# Substitutions in a minibinder against RuvC

The target is the bacterial crossover junction endodeoxyribonuclease RuvC.

Target sequence: MRGLIILGIDPGLSFTGLGIINYDSKKRKFVETDWRIIKSKGDTLAERIKSIYREIEEVLELKKPDISIIETLFFGKNTKTLIHLGELRGAIILLLSLKEIPIIEYSPREVKMALTGSGSSSKQQVGQMVKYILGINGEIPPDATDALATAICYLQREYG

Starting binder sequence: EKVYNLFWFVQNDGKELVLILVPPDGPDKPAIFKIDKSDLLGENSKKYKKTLEELAKLIDKIEDKDARERAKKKFKKVLEFVEELIEELQ

Modelled complex:
């Protein structure tokens, strides 16, 4: 059964989370739910970004998402870590654009509002809602639940 | 304003409709309701109707008028979806 395939992305320089949801909007059914945690490889920023890029590229070829969702990051004044995260995000956005996959960005507040009704809710509260909505009883790594939450935000805005 | 979210998704390998009413703030937990699709037809129809009535009562208790009306609009969509499920099963 073919539904809408949504890729949620939680970029991180050490760990990047991917959430994949295949959703049948007519039946309001999660046909498939999957996730990945990408542990970056390499000693340099460039090597780490390359390793993340290649693993995401493999997931795009395997899952062929119809749309991708990335959470925005705003931390005020720049630091080197924030700048490097921005460079990683740029590489991911370029990859998605080259594959002609639409990209939607939501702020952390928008994701929290969509899942809990409050833009100030905790990451733990959002993670619990991810489990309730997807019907998951086991543990899910936090980076994966963060990625899945972005995809659910899209579903709530489009079909809620 | 306060935003109550109402989710409705089919889970458990297509066997269950799950309804979740989420209050916007505070320590309150989501109210979770489950309707077995096997109860949508035949003599078990009282079970799912009671479940829907319980959700409707919670929505009626929402003190903020705008939040209550928005939740009622979503609940109407839930009812339409339940009718569609019944038609598909017949």
């Amino acid at each position: 059964m073919r539904g809408l395939i949504i890729l949620g992305i939680d970029p991180g320089l050490s760990f990047t989370g991917l959430g994949i949801i295949n959703y049948d909007s007519k039946k309001r059914k999660f046909v498939e739910t999957d996730w990945r945690i990408i542990k970056s490889k390499g000693d340099t920023l460039a090597e780490r970004i390359k390793s993340i890029y290649r693993e995401i590229e493999e997931v795009l070829e395997l899952k062929k998402p119809d749309i991708s969702i990335i959470e925005t990051l705003f931390f005020g004044k720049n630091t080197k870590t924030l700048i490097h995260l921005g460079e990683l995000r740029g590489a991911i956005i370029l990859l998605l654009s080259l594959k002609e996959i639409p990209i939607i960005e939501y702020s952390p507040r928008e994701v929290k509002m969509a899942l809990t009704g409050s833009g100030s809710s905790s990451k733990q509260q959002v993670g619990q809602m991810v489990k309730y909505i997807l019907g998951i009883n086991g543990e899910i790594p936090p980076d994966a639940t963060d990625a899945l939450a972005t995809a659910i935000c899209y579903l709530q805005r489009e079909y809620g | 304003e306060k935003v109550y979210n109402l989710f409705w998704f089919v889970q458990n390998d297509g066997k269950e409709l799950v309804l979740i009413l989420v209050p916007p703030d505070g320590p309150d937990k989501p109210a979770i309701f489950k309707i077995d699709k096997s109860d949508l037809l035949g003599e078990n129809s009282k079970k799912y109707k009671k479940t829907l009535e319980e959700l409707a009562k919670l929505i009626d208790k929402i003190e903020d008028k705008d939040a209550r009306e928005r939740a009622k609009k979503k609940f109407k969509k839930v009812l339409e979806f339940v009718e569609e499920l019944i038609e598909e099963l017949q």

All structures and binding effects below are model predictions, not experimental findings.

## Step 1: K2P, N5R, F7H

Binder loop residue K2 makes no steady contact. On the binder's first strand, N5 hydrogen-bonds to the backbone of target M113 and A114, and F7 rests against target L115, M129, I133 and Q156.

The variant's predicted binding outperforms the starting design, making it the running best. R5 keeps the M113 bond and reaches target A114, T116 and G117. H7 still touches L115 and I133 and bonds to the L115 backbone, which phenylalanine's ring cannot do. P2 makes no contact. The added reach and polar bond may both help, but neither is tested alone.

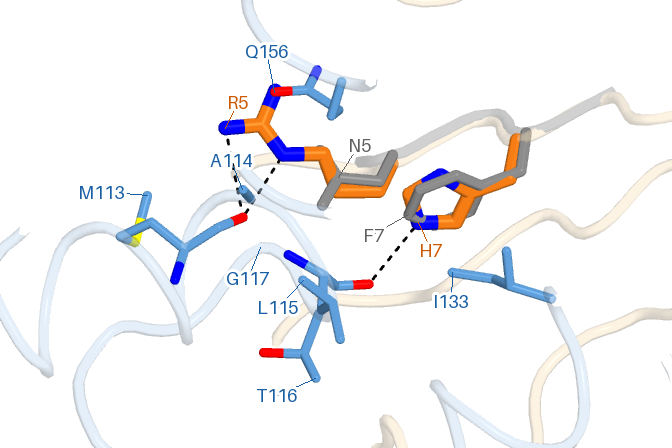
F7H and N5R near target M113–G117, I133 and Q156, with old side chains gray, new ones orange and target residues blue. These views use one predicted model apiece and draw its polar contacts as dashes; the text goes by what most predictions agree on, which may be fewer bonds.

## Step 2: Q11K, P30Y, I32A

Binder Q11, on the first strand, hydrogen-bonds to the backbone of target Y132 and I133. Loop residue P30 touches target M129 and Y132, and third-strand I32 also meets Y132.

This binder is predicted to fall far below the running best. K11 and Y30 preserve their contacts, but A32 loses Y132 and binder I20 loses I133. Thinner hydrophobic cover may be responsible.

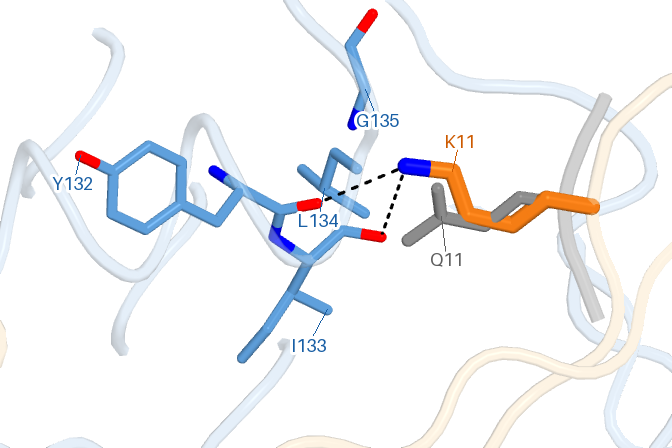
Q11K beside target Y132–G135.

## Step 3: F9M, D28S, F81L

Binder F9, on the first strand, nestles against target Y23, F30 and I133. Loop residue D28 hydrogen-bonds to target Q125, and second-helix F81 lies against target K27 and R28.

The modelled outcome is much looser binding. The pose shifts, M9 loses Y23, and S28 and L81 make no steady contact. Each substitution removes an interaction, so any could contribute.

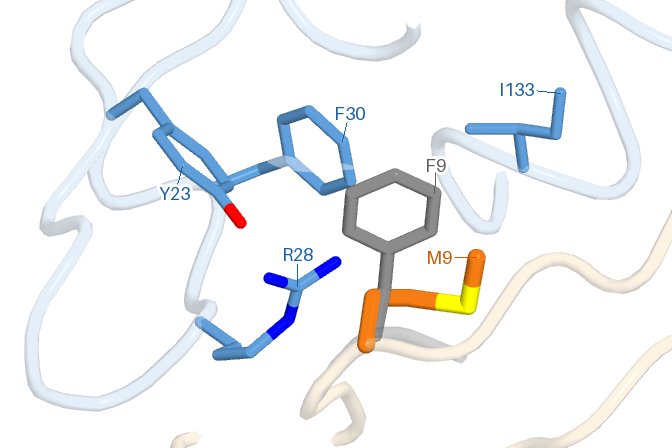
F9M among target Y23, R28, F30 and I133.

## Step 4: P27I

Binder P27 sits in a loop against target T116 and Q125.

The binder with P27I is a stronger predicted hit and becomes the running best. I27 keeps both partners, and binder R5 gains a bond to the target A114 backbone. The branched side chain may fill this surface better, or removing proline may let the loop settle.

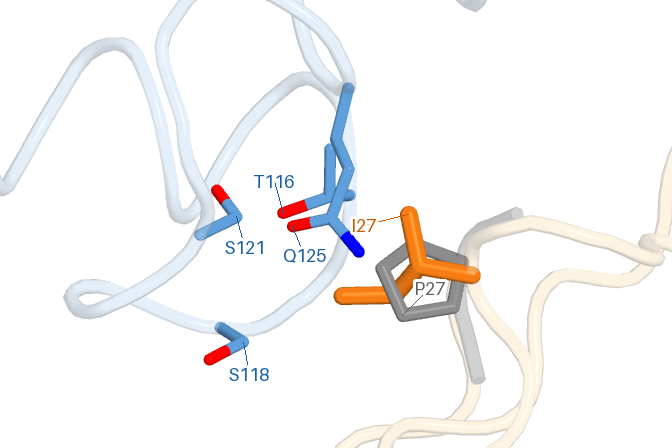
P27I near target T116, S118, S121 and Q125.

## Step 5: R5E, I20H, V22I

Binder R5 bonds to the backbone of target M113 and A114. On the second strand, I20 contacts target Y132 and I133, and V22 contacts target T116 and M129.

Under these substitutions, interaction is expected to be strongly disfavored. No reliable binding arrangement emerges. Glutamate cannot donate hydrogen bonds to backbone carbonyls, and histidine adds polarity to a hydrophobic patch, so both are plausible causes.

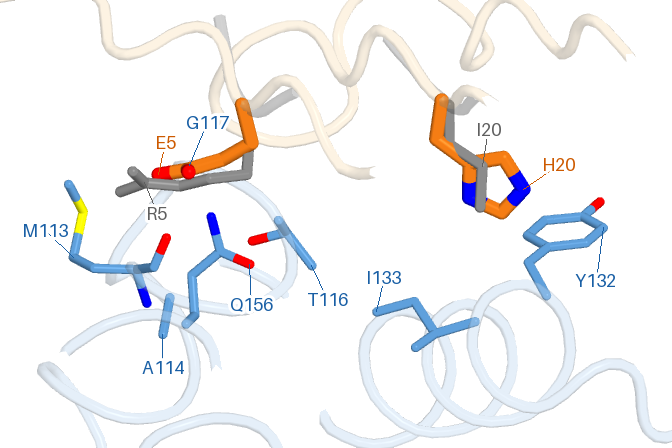
R5E and I20H laid onto the earlier pose, near target M113, A114, Y132 and I133.

## Step 6: W8F, K29S, F81H

Binder W8, on the first strand, forms a backbone hydrogen bond with target R28 and touches R28 and G160. Binder K29, in a loop, has no steady partner, while F81 covers target K27 and R28.

The variant's computed binding falls far short of the running best. F8 holds R28 but loses G160, S29 makes no contact, and H81 only grazes R28. The smaller rings may cover this edge less well.

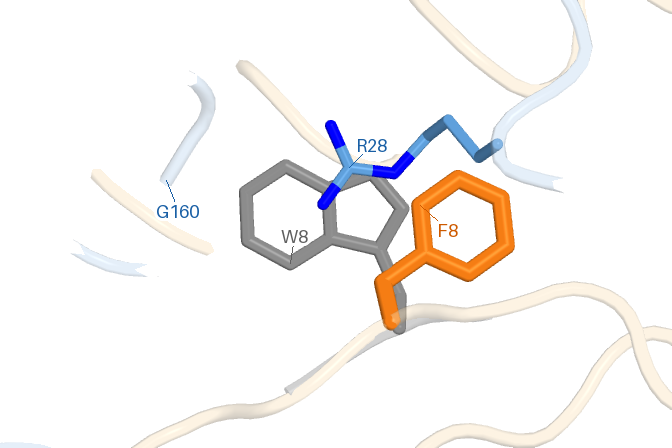
W8F beside target R28 and G160.

## Step 7: G14E, I27Q, F81Y

Binder loop residue G14 brushes target K29. Binder I27 meets target T116 and Q125, and F81 meets target K27 and R28.

This binder is predicted to underperform the running best by a wide margin. E14 gains a salt bridge to K29 and Y81 a bond to the K27 backbone, but Q27 loses both partners. Binder R5, F9 and Q11 also lose contacts, which probably outweighs the polar gains.

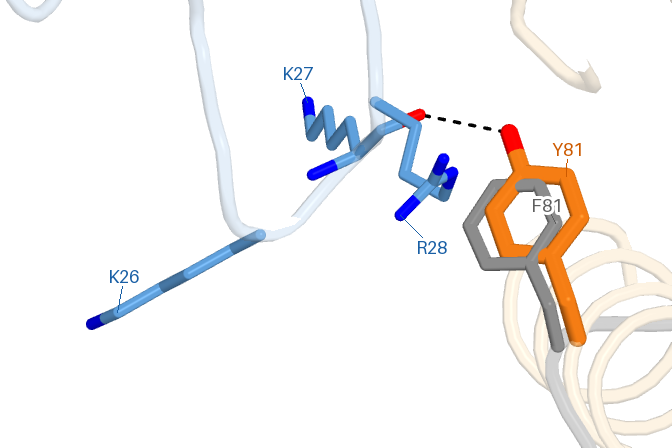
F81Y beside target K26–R28.

## Step 8: R5E, Q11W, G14A

Binder R5 bonds to the target backbone at M113 and A114, and Q11 does so at Y132 and I133. Binder G14 skims target K29.

The prediction is a far looser complex. The pose moves, and none of the new residues makes steady contact. Losing hydrogen bonds at both ends of the first strand probably unseats it.

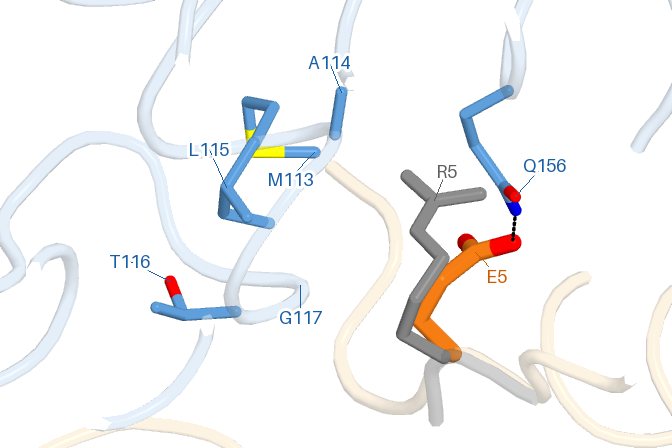
R5E near target M113–G117 and Q156.

## Step 9: Q11F, I27L, F81Y

Binder Q11 bonds to target Y132 and I133, I27 leans on target T116 and Q125, and F81 lies along target K27 and R28.

This combination is a much weaker predicted hit, with no dependable pose. Phenylalanine cannot reproduce glutamine's side-chain hydrogen bonds, though the other substitutions may also matter.

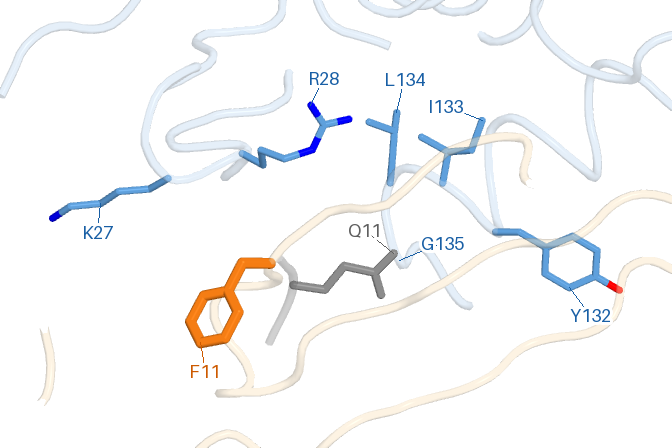
Q11F laid onto the earlier pose, with target K27, R28 and Y132–G135.

## Step 10: L6I, W8Y, F81R

Binder L6, on the first strand, lightly touches target Q156. Binder W8 contacts target R28 and G160, and F81 contacts target K27 and R28.

Interaction is computed to be heavily disfavored. I6 changes little, and Y8 adds a bond to R28 but loses G160. R81 makes no steady contact, possibly because K27 and R28 repel its positive charge.

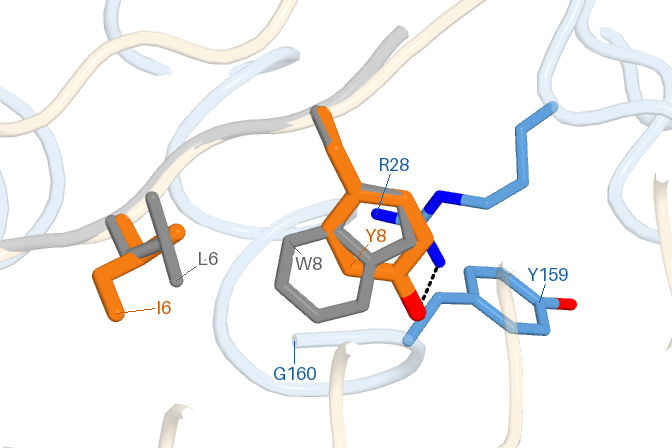
W8Y and L6I near target R28, Y159 and G160.

## Step 11: V10P, I20L, I27R

Binder V10, on the first strand, pairs backbone to backbone with target R28 and touches target K29. Binder I20 covers target Y132 and I133, and I27 covers target T116 and Q125.

The variant's predicted binding trails the running best badly, and no credible pose is found. Proline lacks a backbone NH and distorts strands, making V10P a likely but unisolated cause.

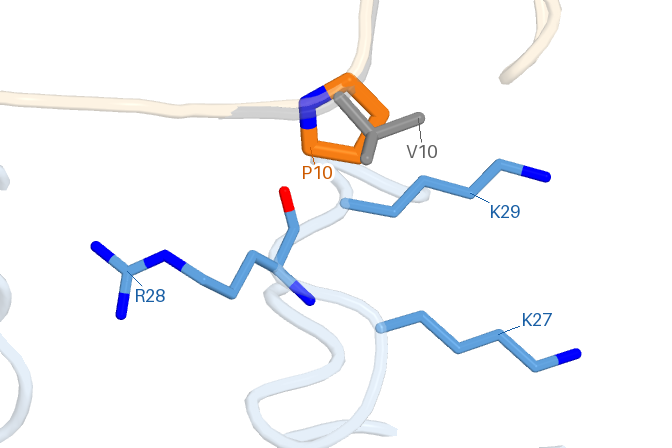
V10P laid onto the earlier pose, beside target K27–K29.

## Step 12: W8F

Binder W8 bonds through its backbone to target R28 and rests against R28 and G160.

This binder roughly matches the running best in predicted binding, and W8 is retained. F8 keeps the R28 interactions, while it and binder K74 lose contact or bonding with G160. Those links appear dispensable, which points to K29S, F81H or the combination for the loss in step 6.

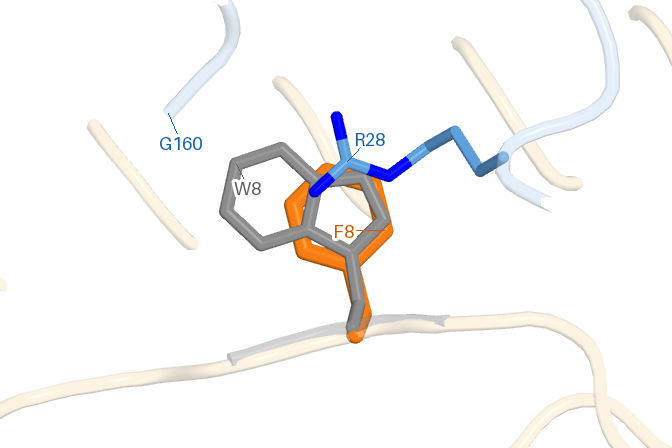
W8F next to target R28 and G160.

## Step 13: H7W

Binder H7 hydrogen-bonds to target Q156 and the L115 backbone, and touches target L115 and I133.

The modelled result is far looser binding. In a shifted pose, W7 lies against target I152, L155, Q156, Y159 and G160, while binder I27 and D28 lose their hold on target Q125. Tryptophan is probably too large for a site that accepts histidine or phenylalanine.

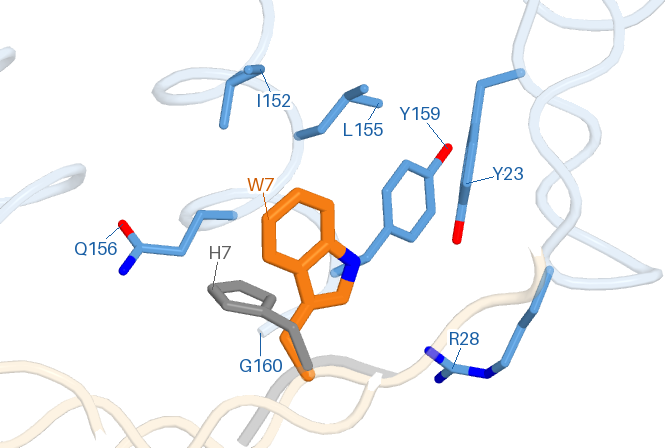
H7W with the old binder laid onto the new pose, near target I152, L155, Q156, Y159 and G160.

## Step 14: I32L, F81Y, E88D

Binder I32 contacts target Y132. On the second helix, F81 contacts target K27 and R28, and E88 grazes K27.

This binder is a far weaker predicted hit. L32 keeps Y132, Y81 trades packing on K27 for a bond to its backbone, and D88 loses touch. Binder R5 and K74 also lose contacts, but these modest changes do not clearly explain so large a drop.

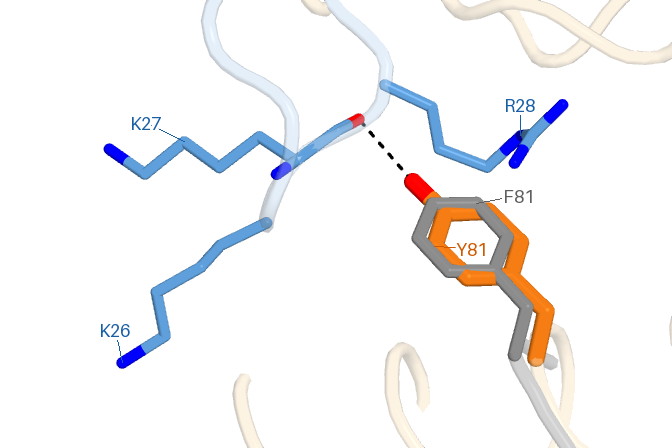
F81Y next to target K26–R28.

## Step 15: R5K, L6I, Q11F

Binder R5 bonds to target M113 and A114, L6 brushes target Q156, and Q11 bonds to target Y132 and I133.

Interaction is expected to be sharply disfavored. The pose shifts, K5 and I6 make no steady contact, and F11 pairs with the target R28 backbone, as V10 does in the running best. The strand seems to slip out of register, and positive charge at position 5 does not suffice to hold it.

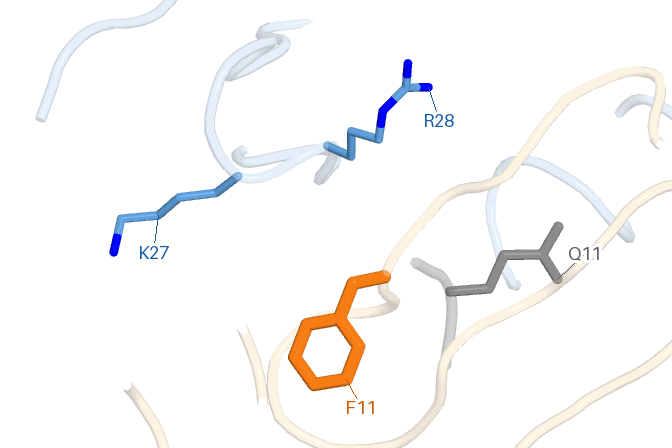
Q11F with the old binder laid onto the new pose, beside target K27 and R28.

## Step 16: V10Q, Q11G, I32Y

Binder V10 pairs with target R28, Q11 bonds to target Y132 and I133, and I32 touches Y132.

The variant's predicted binding lies far below the running best. Q10 keeps the pairing and adds a bond to the target K27 backbone, but G11 loses its bonds and Y32 only skims target M129 and Y132. Binder I20 also loses I133, suggesting a weakened grip on this helix.

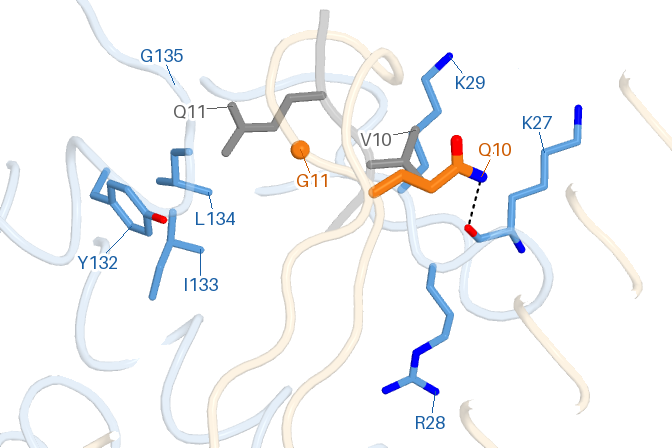
V10Q and Q11G near target K27–K29 and Y132–G135.

## What the predictions favor

The best design comes from step 4 and carries K2P, N5R, F7H and P27I.

Final sequence: EPVYRLHWFVQNDGKELVLILVPPDGIDKPAIFKIDKSDLLGENSKKYKKTLEELAKLIDKIEDKDARERAKKKFKKVLEFVEELIEELQ

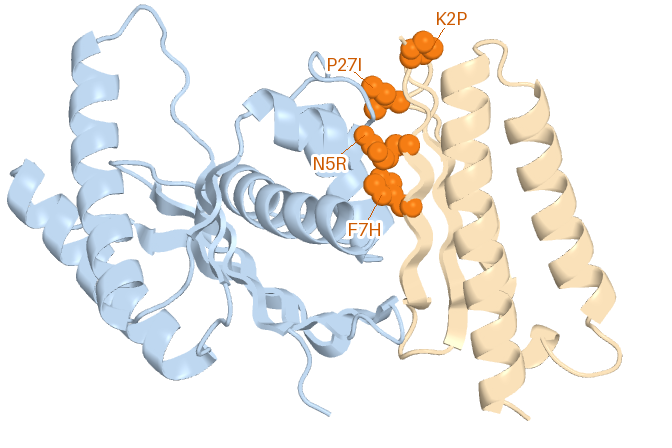
The final complex, with the target pale blue, the binder pale orange and changed side chains as orange spheres.

The predictions favor a first strand that pairs with target R28 through binder positions 8 and 10, with hydrogen-bond donors R5, H7 and Q11 facing the target backbone at M113–L115, Y132 and I133. Position 8 accepts tryptophan or phenylalanine.

Hydrophobic side chains carry much of the remainder. Binder F9 meets target Y23, F30 and I133, while binder I20, V22, P30 and I32 cover target T116, M129, Y132 and I133. Binder I27 and polar D28 engage target Q125, and binder F81 shields target K27 and R28.

The clearest substitution to avoid is tryptophan at position 7. Proline in the paired strand, glutamate at 5, and replacements of Q11 or F81 also accompany large predicted losses, though only in combinations. Added polar bonds do not rescue variants that surrender these contacts.